Interviewer: Which surface does this nanobody cover on Sden_0272, a UPF0102 protein from Shewanella denitrificans? These are the sequences.

Target: MTTGQEAEQLARTYLEKQGLEYVAHNVRYPFGELDLVMRHQDFWVFVEVKFRTNTQFGGALQAIRPKQIQRIRKAANHYLQLNKINAPCRFDVLAIDGLQINWLQGCF

Starting nanobody: QVQLVESGGGLVQAGGSLRLSCAASGFTGGIIAMAWYRQAPGKEREWVAAIYLFPDDTKYADSVKGRFTISRDNAKNTVYLQMNSLKPEDTAVYYCYVLNLDKYWGQGTQVTVSA

Modelled complex:
């Protein structure tokens, strides 16, 4: 299992422990990809997983670039259309940032 | 239950060496990182060294680079801190830290470096 796969598996397990329901991972399209697709109550939750060992001194969570946000939103919209989902969604970030886990809900 | 058991602390003269150990048990999920922190009297706890499982990488605070080495035994979930060329300013309680789904701290082991 690659480092990215291990980080995503840990993020899935962390979020399941927080009460989210796992749906899918590594949903890939030519125009973007989704790391984790989860559900929480009525929401579809698209989670971007970030892993940063170079900020191990409690560094600040790196901001997601606008282009990556656009790619994630486009992938999520396509996913919702293909699966005929008519429900609210949100975008979360789960960051493994140095020696901490930060879960930022609805951050874009 | 998760347990972190630290050992290897003690009194040593300046210039000497100590090896700290931390045996980790009771984890049901994957470990992301293991680390050592220390806290001197009247100071805030500070990070010393870390070892990550993926990527397989080690990091050190500037104050200990070249003197301290962090390592682990994959088979035993045990992390070590080899401390060489010890100085009186290294005197502190040393804490084992493990990151997986949550943060876990050991009880601490005292290291005292005499002049």
């Amino acid at each position: 299992m690659t480092t990215g796969q291990e980080a995503e598996q840990l993020a899935r397990t962390y979020l399941e422990k927080q009460g989210l329901e796992y749906v899918a991972h590594n949903v890939r399209y030519p125009f973007g990809e989704l790391d984790l697709v989860m559900r929480h109550q009525d929401f579809w939750v698209f989670v971007e997983v970030k892993f940063r060992t170079n900020t191990q001194f409690g560094g600040a969570l790196q901001a997601i670039r606008p282009k990556q946000i656009q790619r994630i939103r486009k992938a999520a919209n396509h996913y919702l259309q293909l699966n005929k989902i008519n429900a609210p969604c949100r975008f979360d970030v789960l960051a493994i940032d140095g020696l901490q886990i930060n879960w930022l809900q609805g951050c874009f | 239950q998760v347990q972190l058991v630290e050992s290897g602390g003690g009194l040593v003269q300046a210039g000497g060496s100590l090896r700290l150990s931390c045996a980790a048990s009771g984890f049901t999920g994957g470990i992301i990182a293991m680390a050592w922190y220390r806290q001197a009297p009247g100071k805030e706890r500070e990070w010393v060294a870390a070892i990550y499982l993926f990527p397989d990488d080690t990091k050190y605070a500037d104050s200990v680079k070249g003197r301290f080495t962090i390592s682990r035994d994959n088979a035993k979930n045990t992390v070590y801190l080899q401390m060489n060329s010890l100085k009186p300013e290294d005197t502190a309680v040393y804490y084992c830290y493990v990151l997986n789904l949550d943060k876990y701290w050991g009880q601490g082991t005292q290291v005292t470096v005499s002049a």

Designer: It covers one face of a helix near the N terminus, plus neighboring strands and loops. The structures are computer models, and every effect on binding is predicted from them, not measured. Numbering runs sequentially along each chain, without an antibody scheme.

Interviewer: The first candidate changes nanobody Y to Q at position 52 and Y to F at position 97. What do those tyrosines touch?

Designer: Y52 in CDR2 lies against target T53, G98 and L99, hydrogen bonding to the G98 backbone. Y97 in CDR3 contacts target L99 and bonds to its backbone. The calculation strongly disfavors the pair. No reliable pose emerges, though losing a ring and both hydroxyls is a plausible cause.

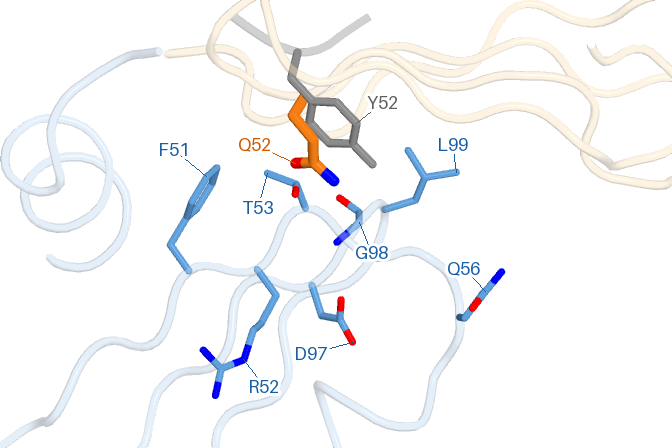
Y to Q at position 52 near target T53, G98 and L99, with the old side chain gray, the new orange and target residues blue. Each close-up shows one of several predicted models, with close polar atoms joined by dashes; the text goes by what most predictions agree on, which may be fewer bonds.

Interviewer: What about G to R at position 30 with Y to P at position 97?

Designer: G30 in CDR1 only grazes target L10, while Y97 holds target L99. The predicted effect is strongly negative, with no settled pose. Proline cannot supply tyrosine's hydrogen bond, but arginine may contribute too.

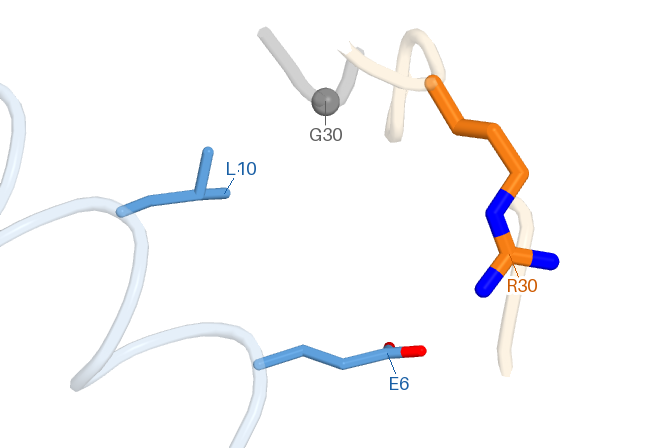
G to R at position 30, near target E6 and L10.

Interviewer: And F to R at position 54 with L to D at position 101?

Designer: F54 rests on target T3, E6, A7, L10 and F51, and the nanobody's L101 on target T13 and Y14. This candidate underperforms in silico. Its placement is uncertain, but charges probably suit these largely nonpolar contacts poorly.

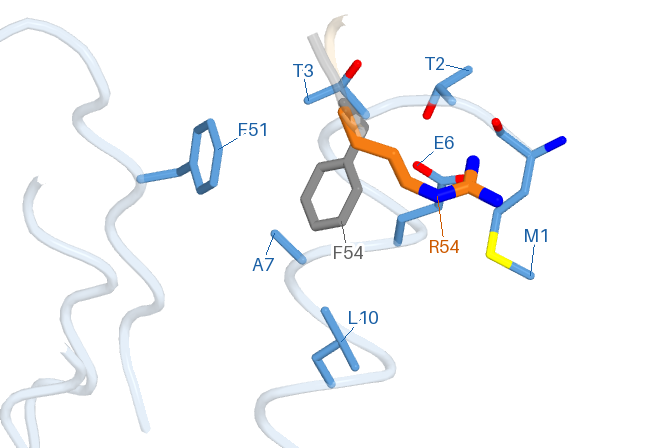
F to R at position 54, near target E6, L10 and F51.

Interviewer: Suppose Y to Q at position 52 accompanies F to T at position 54.

Designer: Both CDR2 rings go, one from the target's G98 loop and one from its helix. That is predicted to impair binding. No dependable pose results, perhaps because smaller polar groups cover too little surface.

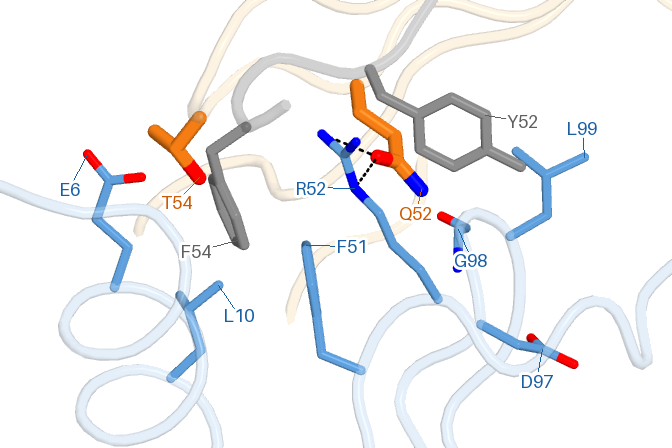
Y to Q at position 52 and F to T at position 54, near target L10, F51 and G98.

Interviewer: How about Y to V at position 52 alone?

Designer: This isolates the tyrosine against target T53, G98 and L99, and the calculation disfavors replacing it. The pose is unresolved, but valine's short reach and inability to hydrogen bond suggest that hydrophobicity is not enough.

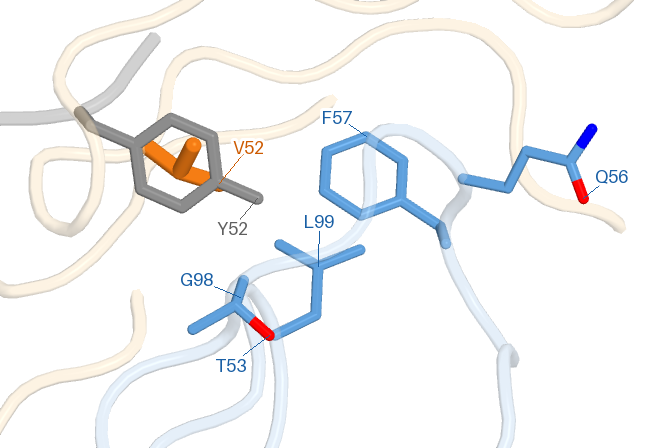
Y to V at position 52, near target T53, G98 and L99.

Interviewer: What of T to D at position 28 with L to Q at position 99?

Designer: T28 has no consistent contact, whereas the nanobody's L99 nestles against the target's own L99, Q100 and I101. The pair is predicted to be very damaging and yields no trustworthy pose. I suspect the lost leucine packing, though it isn't isolated.

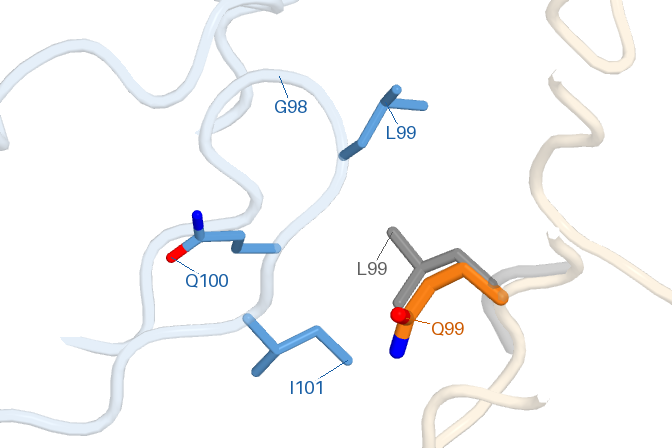
L to Q at position 99, near target L99, Q100 and I101.

Interviewer: Take I to Q at position 32 with D to Y at position 102.

Designer: I32 touches target L10 and I96, and D102 forms a salt bridge with target K17. The candidate underperforms badly in silico. Without a credible pose, either the lost nonpolar contact or the lost charge could be responsible.

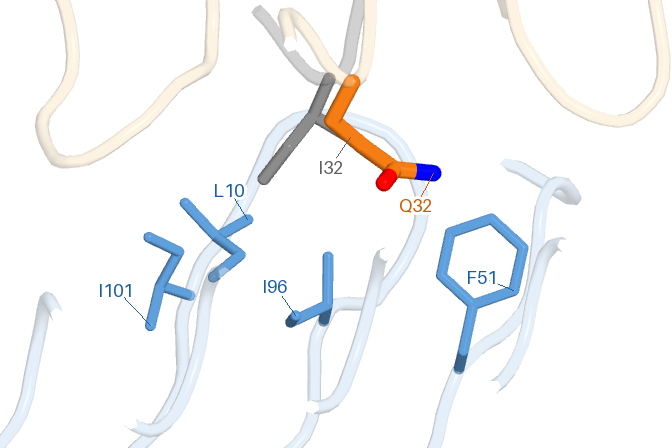
I to Q at position 32, near target L10 and I96.

Interviewer: What does Y to W at position 52 do?

Designer: It replaces the ring on target T53, G98 and L99, and is predicted to improve binding, so it becomes the baseline. Tryptophan keeps those contacts and the G98 hydrogen bond while reaching target F51. Nanobody D57 also gains a hydrogen bond to target T53. The broader ring probably fills the site better while still offering a donor.

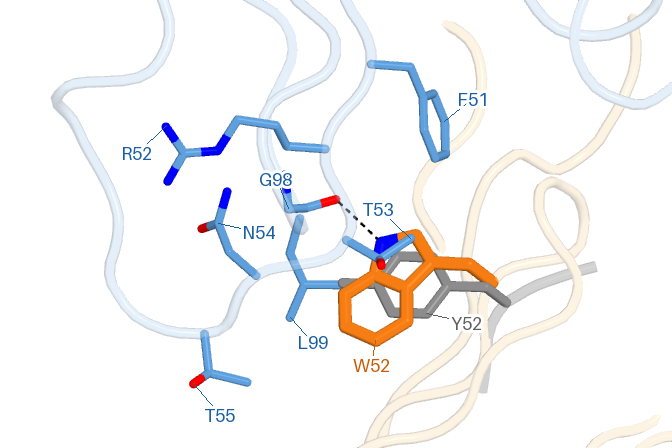
Y to W at position 52, near target F51, T53, G98 and L99.

Interviewer: On that baseline, what about P to V at position 55 with L to V at position 101?

Designer: P55 contacts target F51 and T53, and L101 now meets target T13, Y14 and K17. The calculation favors the pair, and both carry forward. V55 touches target T3 and F51, and V101 adds target L10, although nanobody F54 loses some helix contact. Compact branches may fit the helix better, but the credit cannot be divided.

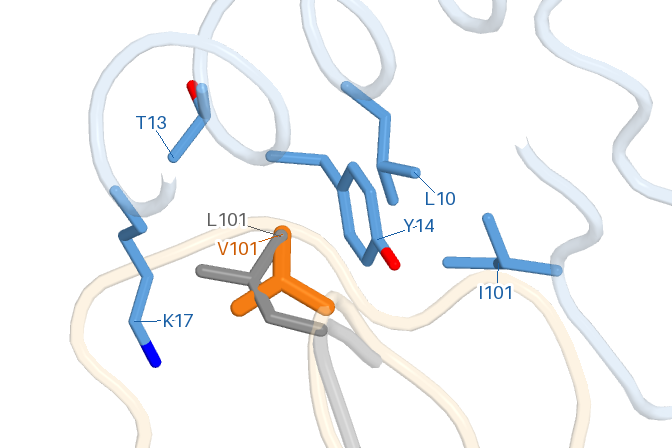
L to V at position 101, near target L10, T13, Y14 and K17.

Interviewer: And A to Y at position 33?

Designer: That CDR1 alanine just brushes target L99. The predicted effect is sharply negative. No convincing pose forms, possibly because there is no room for a ring.

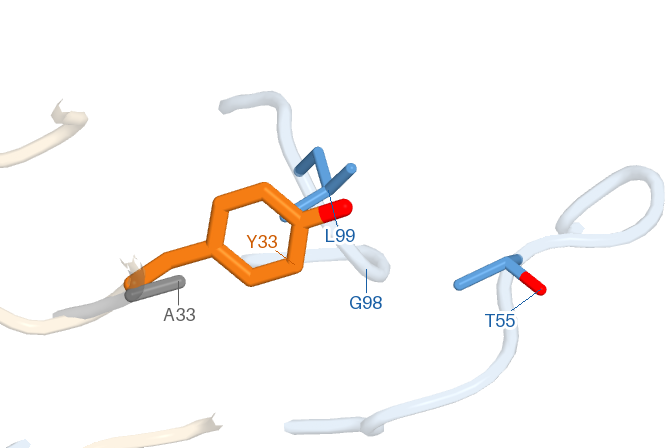
A to Y at position 33, near target G98 and L99.

Interviewer: Consider L to Q at position 99 with V to L at position 101.

Designer: Nanobody L99 contacts target L99 and Q100, while V101 spans target L10, T13, Y14 and K17. The calculation heavily disfavors this, leaving the pose undefined. Earlier baselines accommodate leucine at 101, so glutamine is the likelier culprit.

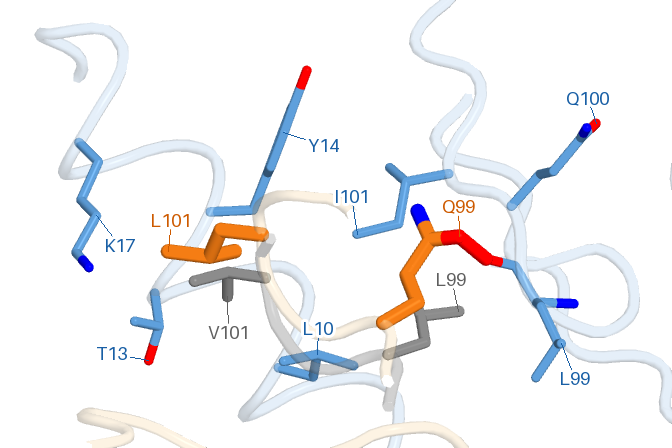
L to Q at position 99 and V to L at position 101, near target Y14, L99 and Q100.

Interviewer: What about G to S at position 29 with I to V at position 32?

Designer: G29 makes no lasting contact, and I32 now touches target L10, I96 and I101. The candidate outperforms the baseline in silico and replaces it. S29 skims target T13, and V32 keeps only L10. Nanobody W47 gains target F57, and F54 regains target A7. The interface may settle differently, but these contacts don't clearly explain the gain.

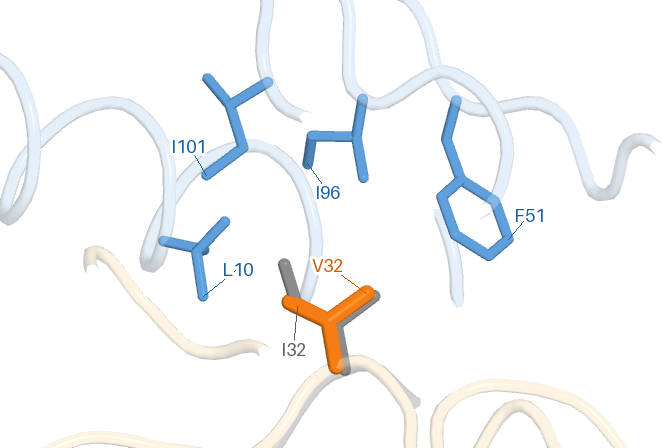
I to V at position 32, near target L10, I96 and I101.

Interviewer: How does V to F at position 101 fare?

Designer: The valine sits against target L10, T13, Y14 and K17. This substitution is predicted to impair binding severely. Phenylalanine retains only T13 and Y14, suggesting it is too bulky to sit as closely.

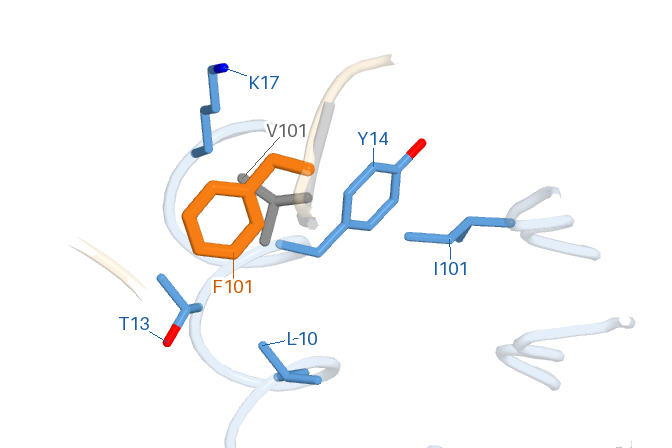
V to F at position 101, near target L10, T13, Y14 and K17.

Interviewer: And W to F at position 52 with V to L at position 101?

Designer: W52 covers target F51, T53 and L99 and bonds to G98, while V101 holds the helix. The pair falls far behind in silico. F52 loses F51 and the hydrogen bond, L101 loses K17, and nanobody D57 releases target T53. The missing donor may matter, though both sites change.

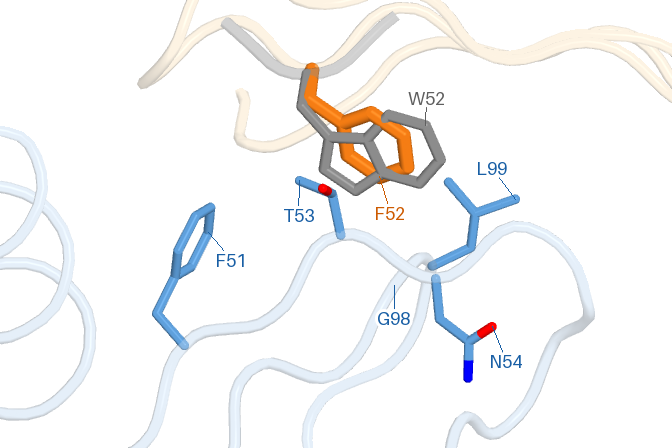
W to F at position 52, near target F51, T53 and G98.

Interviewer: What if W to Y at position 52 comes with V to T at position 55?

Designer: Both original residues touch target F51, with W52 also on the G98 loop and V55 on target T3. The predicted effect is negative. Tyrosine preserves tryptophan's contacts, but T55 in the nanobody loses F51. Hydrogen bonds from nanobody F54 and D57 also vanish, so CDR2 probably sits less snugly.

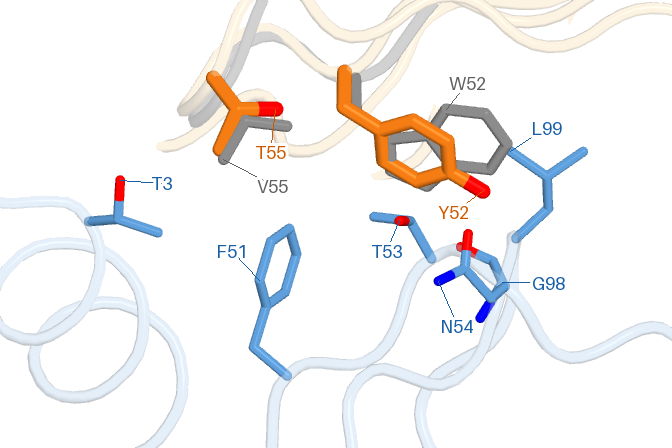
W to Y at position 52 and V to T at position 55, near target T3, F51 and G98.

Interviewer: What about V to T at position 101?

Designer: Again the valine contacts target L10, T13, Y14 and K17. Threonine is predicted to be tolerated, with essentially no change, so valine stays. It keeps the first three contacts and hydrogen bonds to K17, probably because it shares valine's branched shape.

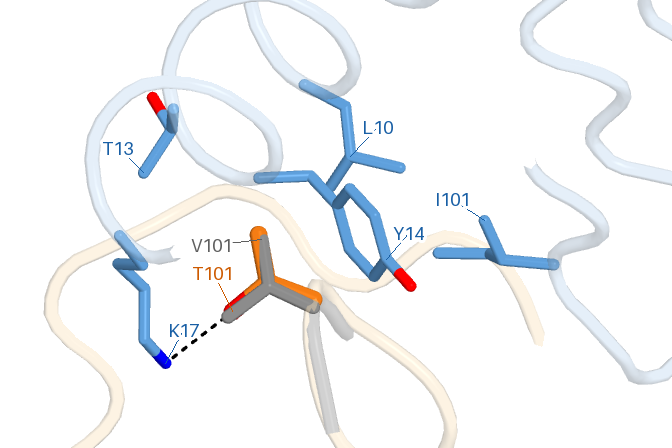
V to T at position 101, near target L10, T13, Y14 and K17.

Interviewer: And V to N at position 101?

Designer: Those same helix contacts are involved, and the substitution is predicted to be highly damaging. Asparagine touches only target Y14. Given threonine's result, shape and nonpolar surface seem more important than avoiding polarity altogether.

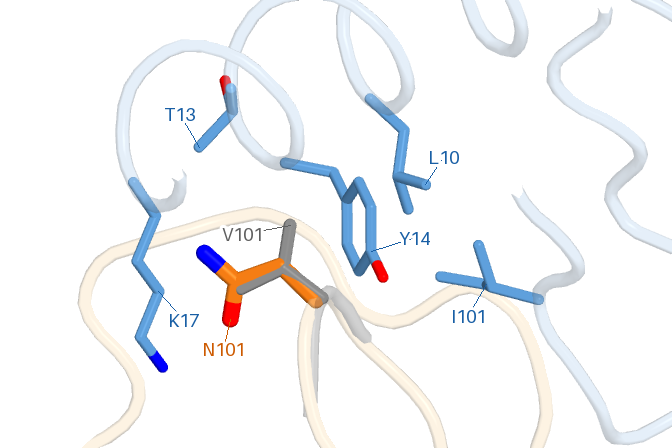
V to N at position 101, near target L10, T13, Y14 and K17.

Interviewer: What happens with F to I at position 54?

Designer: F54 lies across target E6, A7, L10 and F51, its backbone hydrogen bonding to target T3. Isoleucine is disfavored by the calculation. It touches T3, E6 and F51 but loses A7, L10 and the bond, so a flat ring likely spans this patch better.

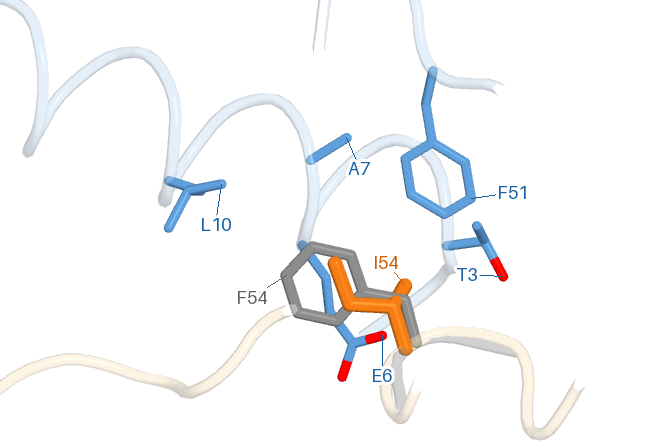
F to I at position 54, near target A7, L10 and F51.

Interviewer: And V to N at position 55 with D to F at position 102?

Designer: V55 leans on target T3 and F51, and D102 pairs with target K17. The candidate underperforms greatly in silico. N55 only grazes target T3, F51 and T53, while F102 touches K17 without a salt bridge. Either loss could account for it.

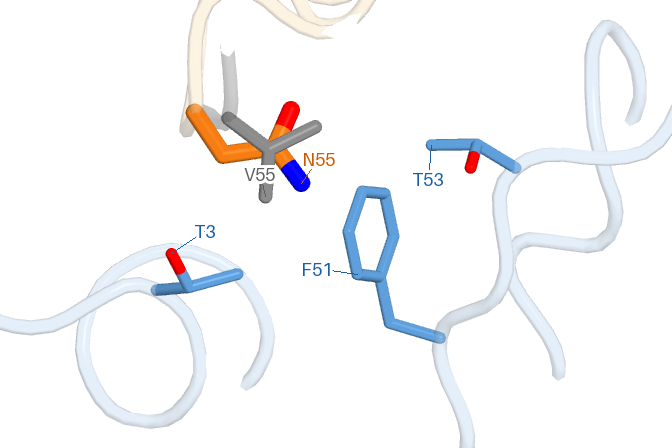
V to N at position 55, near target T3, F51 and T53.

Interviewer: Which design comes out best overall?

Designer: The one carrying S29, V32, W52, V55 and V101, which far outperforms the start in silico and has a confidently modelled interface.

Its sequence is: QVQLVESGGGLVQAGGSLRLSCAASGFTSGIVAMAWYRQAPGKEREWVAAIWLFVDDTKYADSVKGRFTISRDNAKNTVYLQMNSLKPEDTAVYYCYVLNVDKYWGQGTQVTVSA

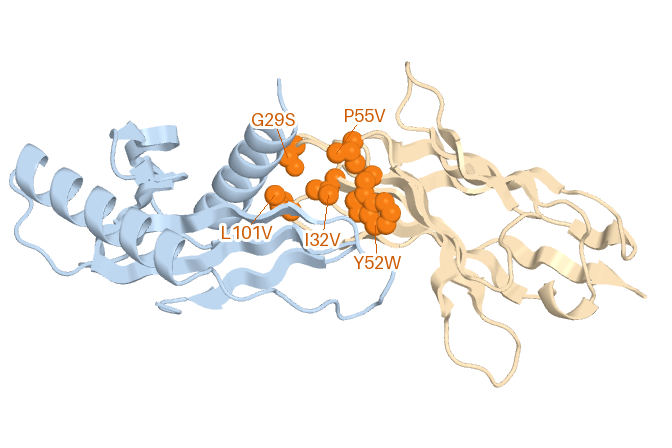
The final complex, with the target pale blue, the nanobody pale orange and side chains differing from the start as orange spheres.

Interviewer: So what does this target want from a binder?

Designer: The predictions favor a broad aromatic donor at nanobody position 52, ideally tryptophan, reaching target F51 and the G98 backbone. They favor phenylalanine at 54 and a small branched residue, valine or threonine, at 101 against the helix.

With less certainty, since these positions change only in pairs, they favor nonpolar residues at 32 and 55, Y97 and leucine at 99 around the target's L99, and aspartate at 102 opposite target K17. They disfavor a bulky ring at 33 or 101, asparagine at 101, and giving up the aromatic rings at 52 and 54.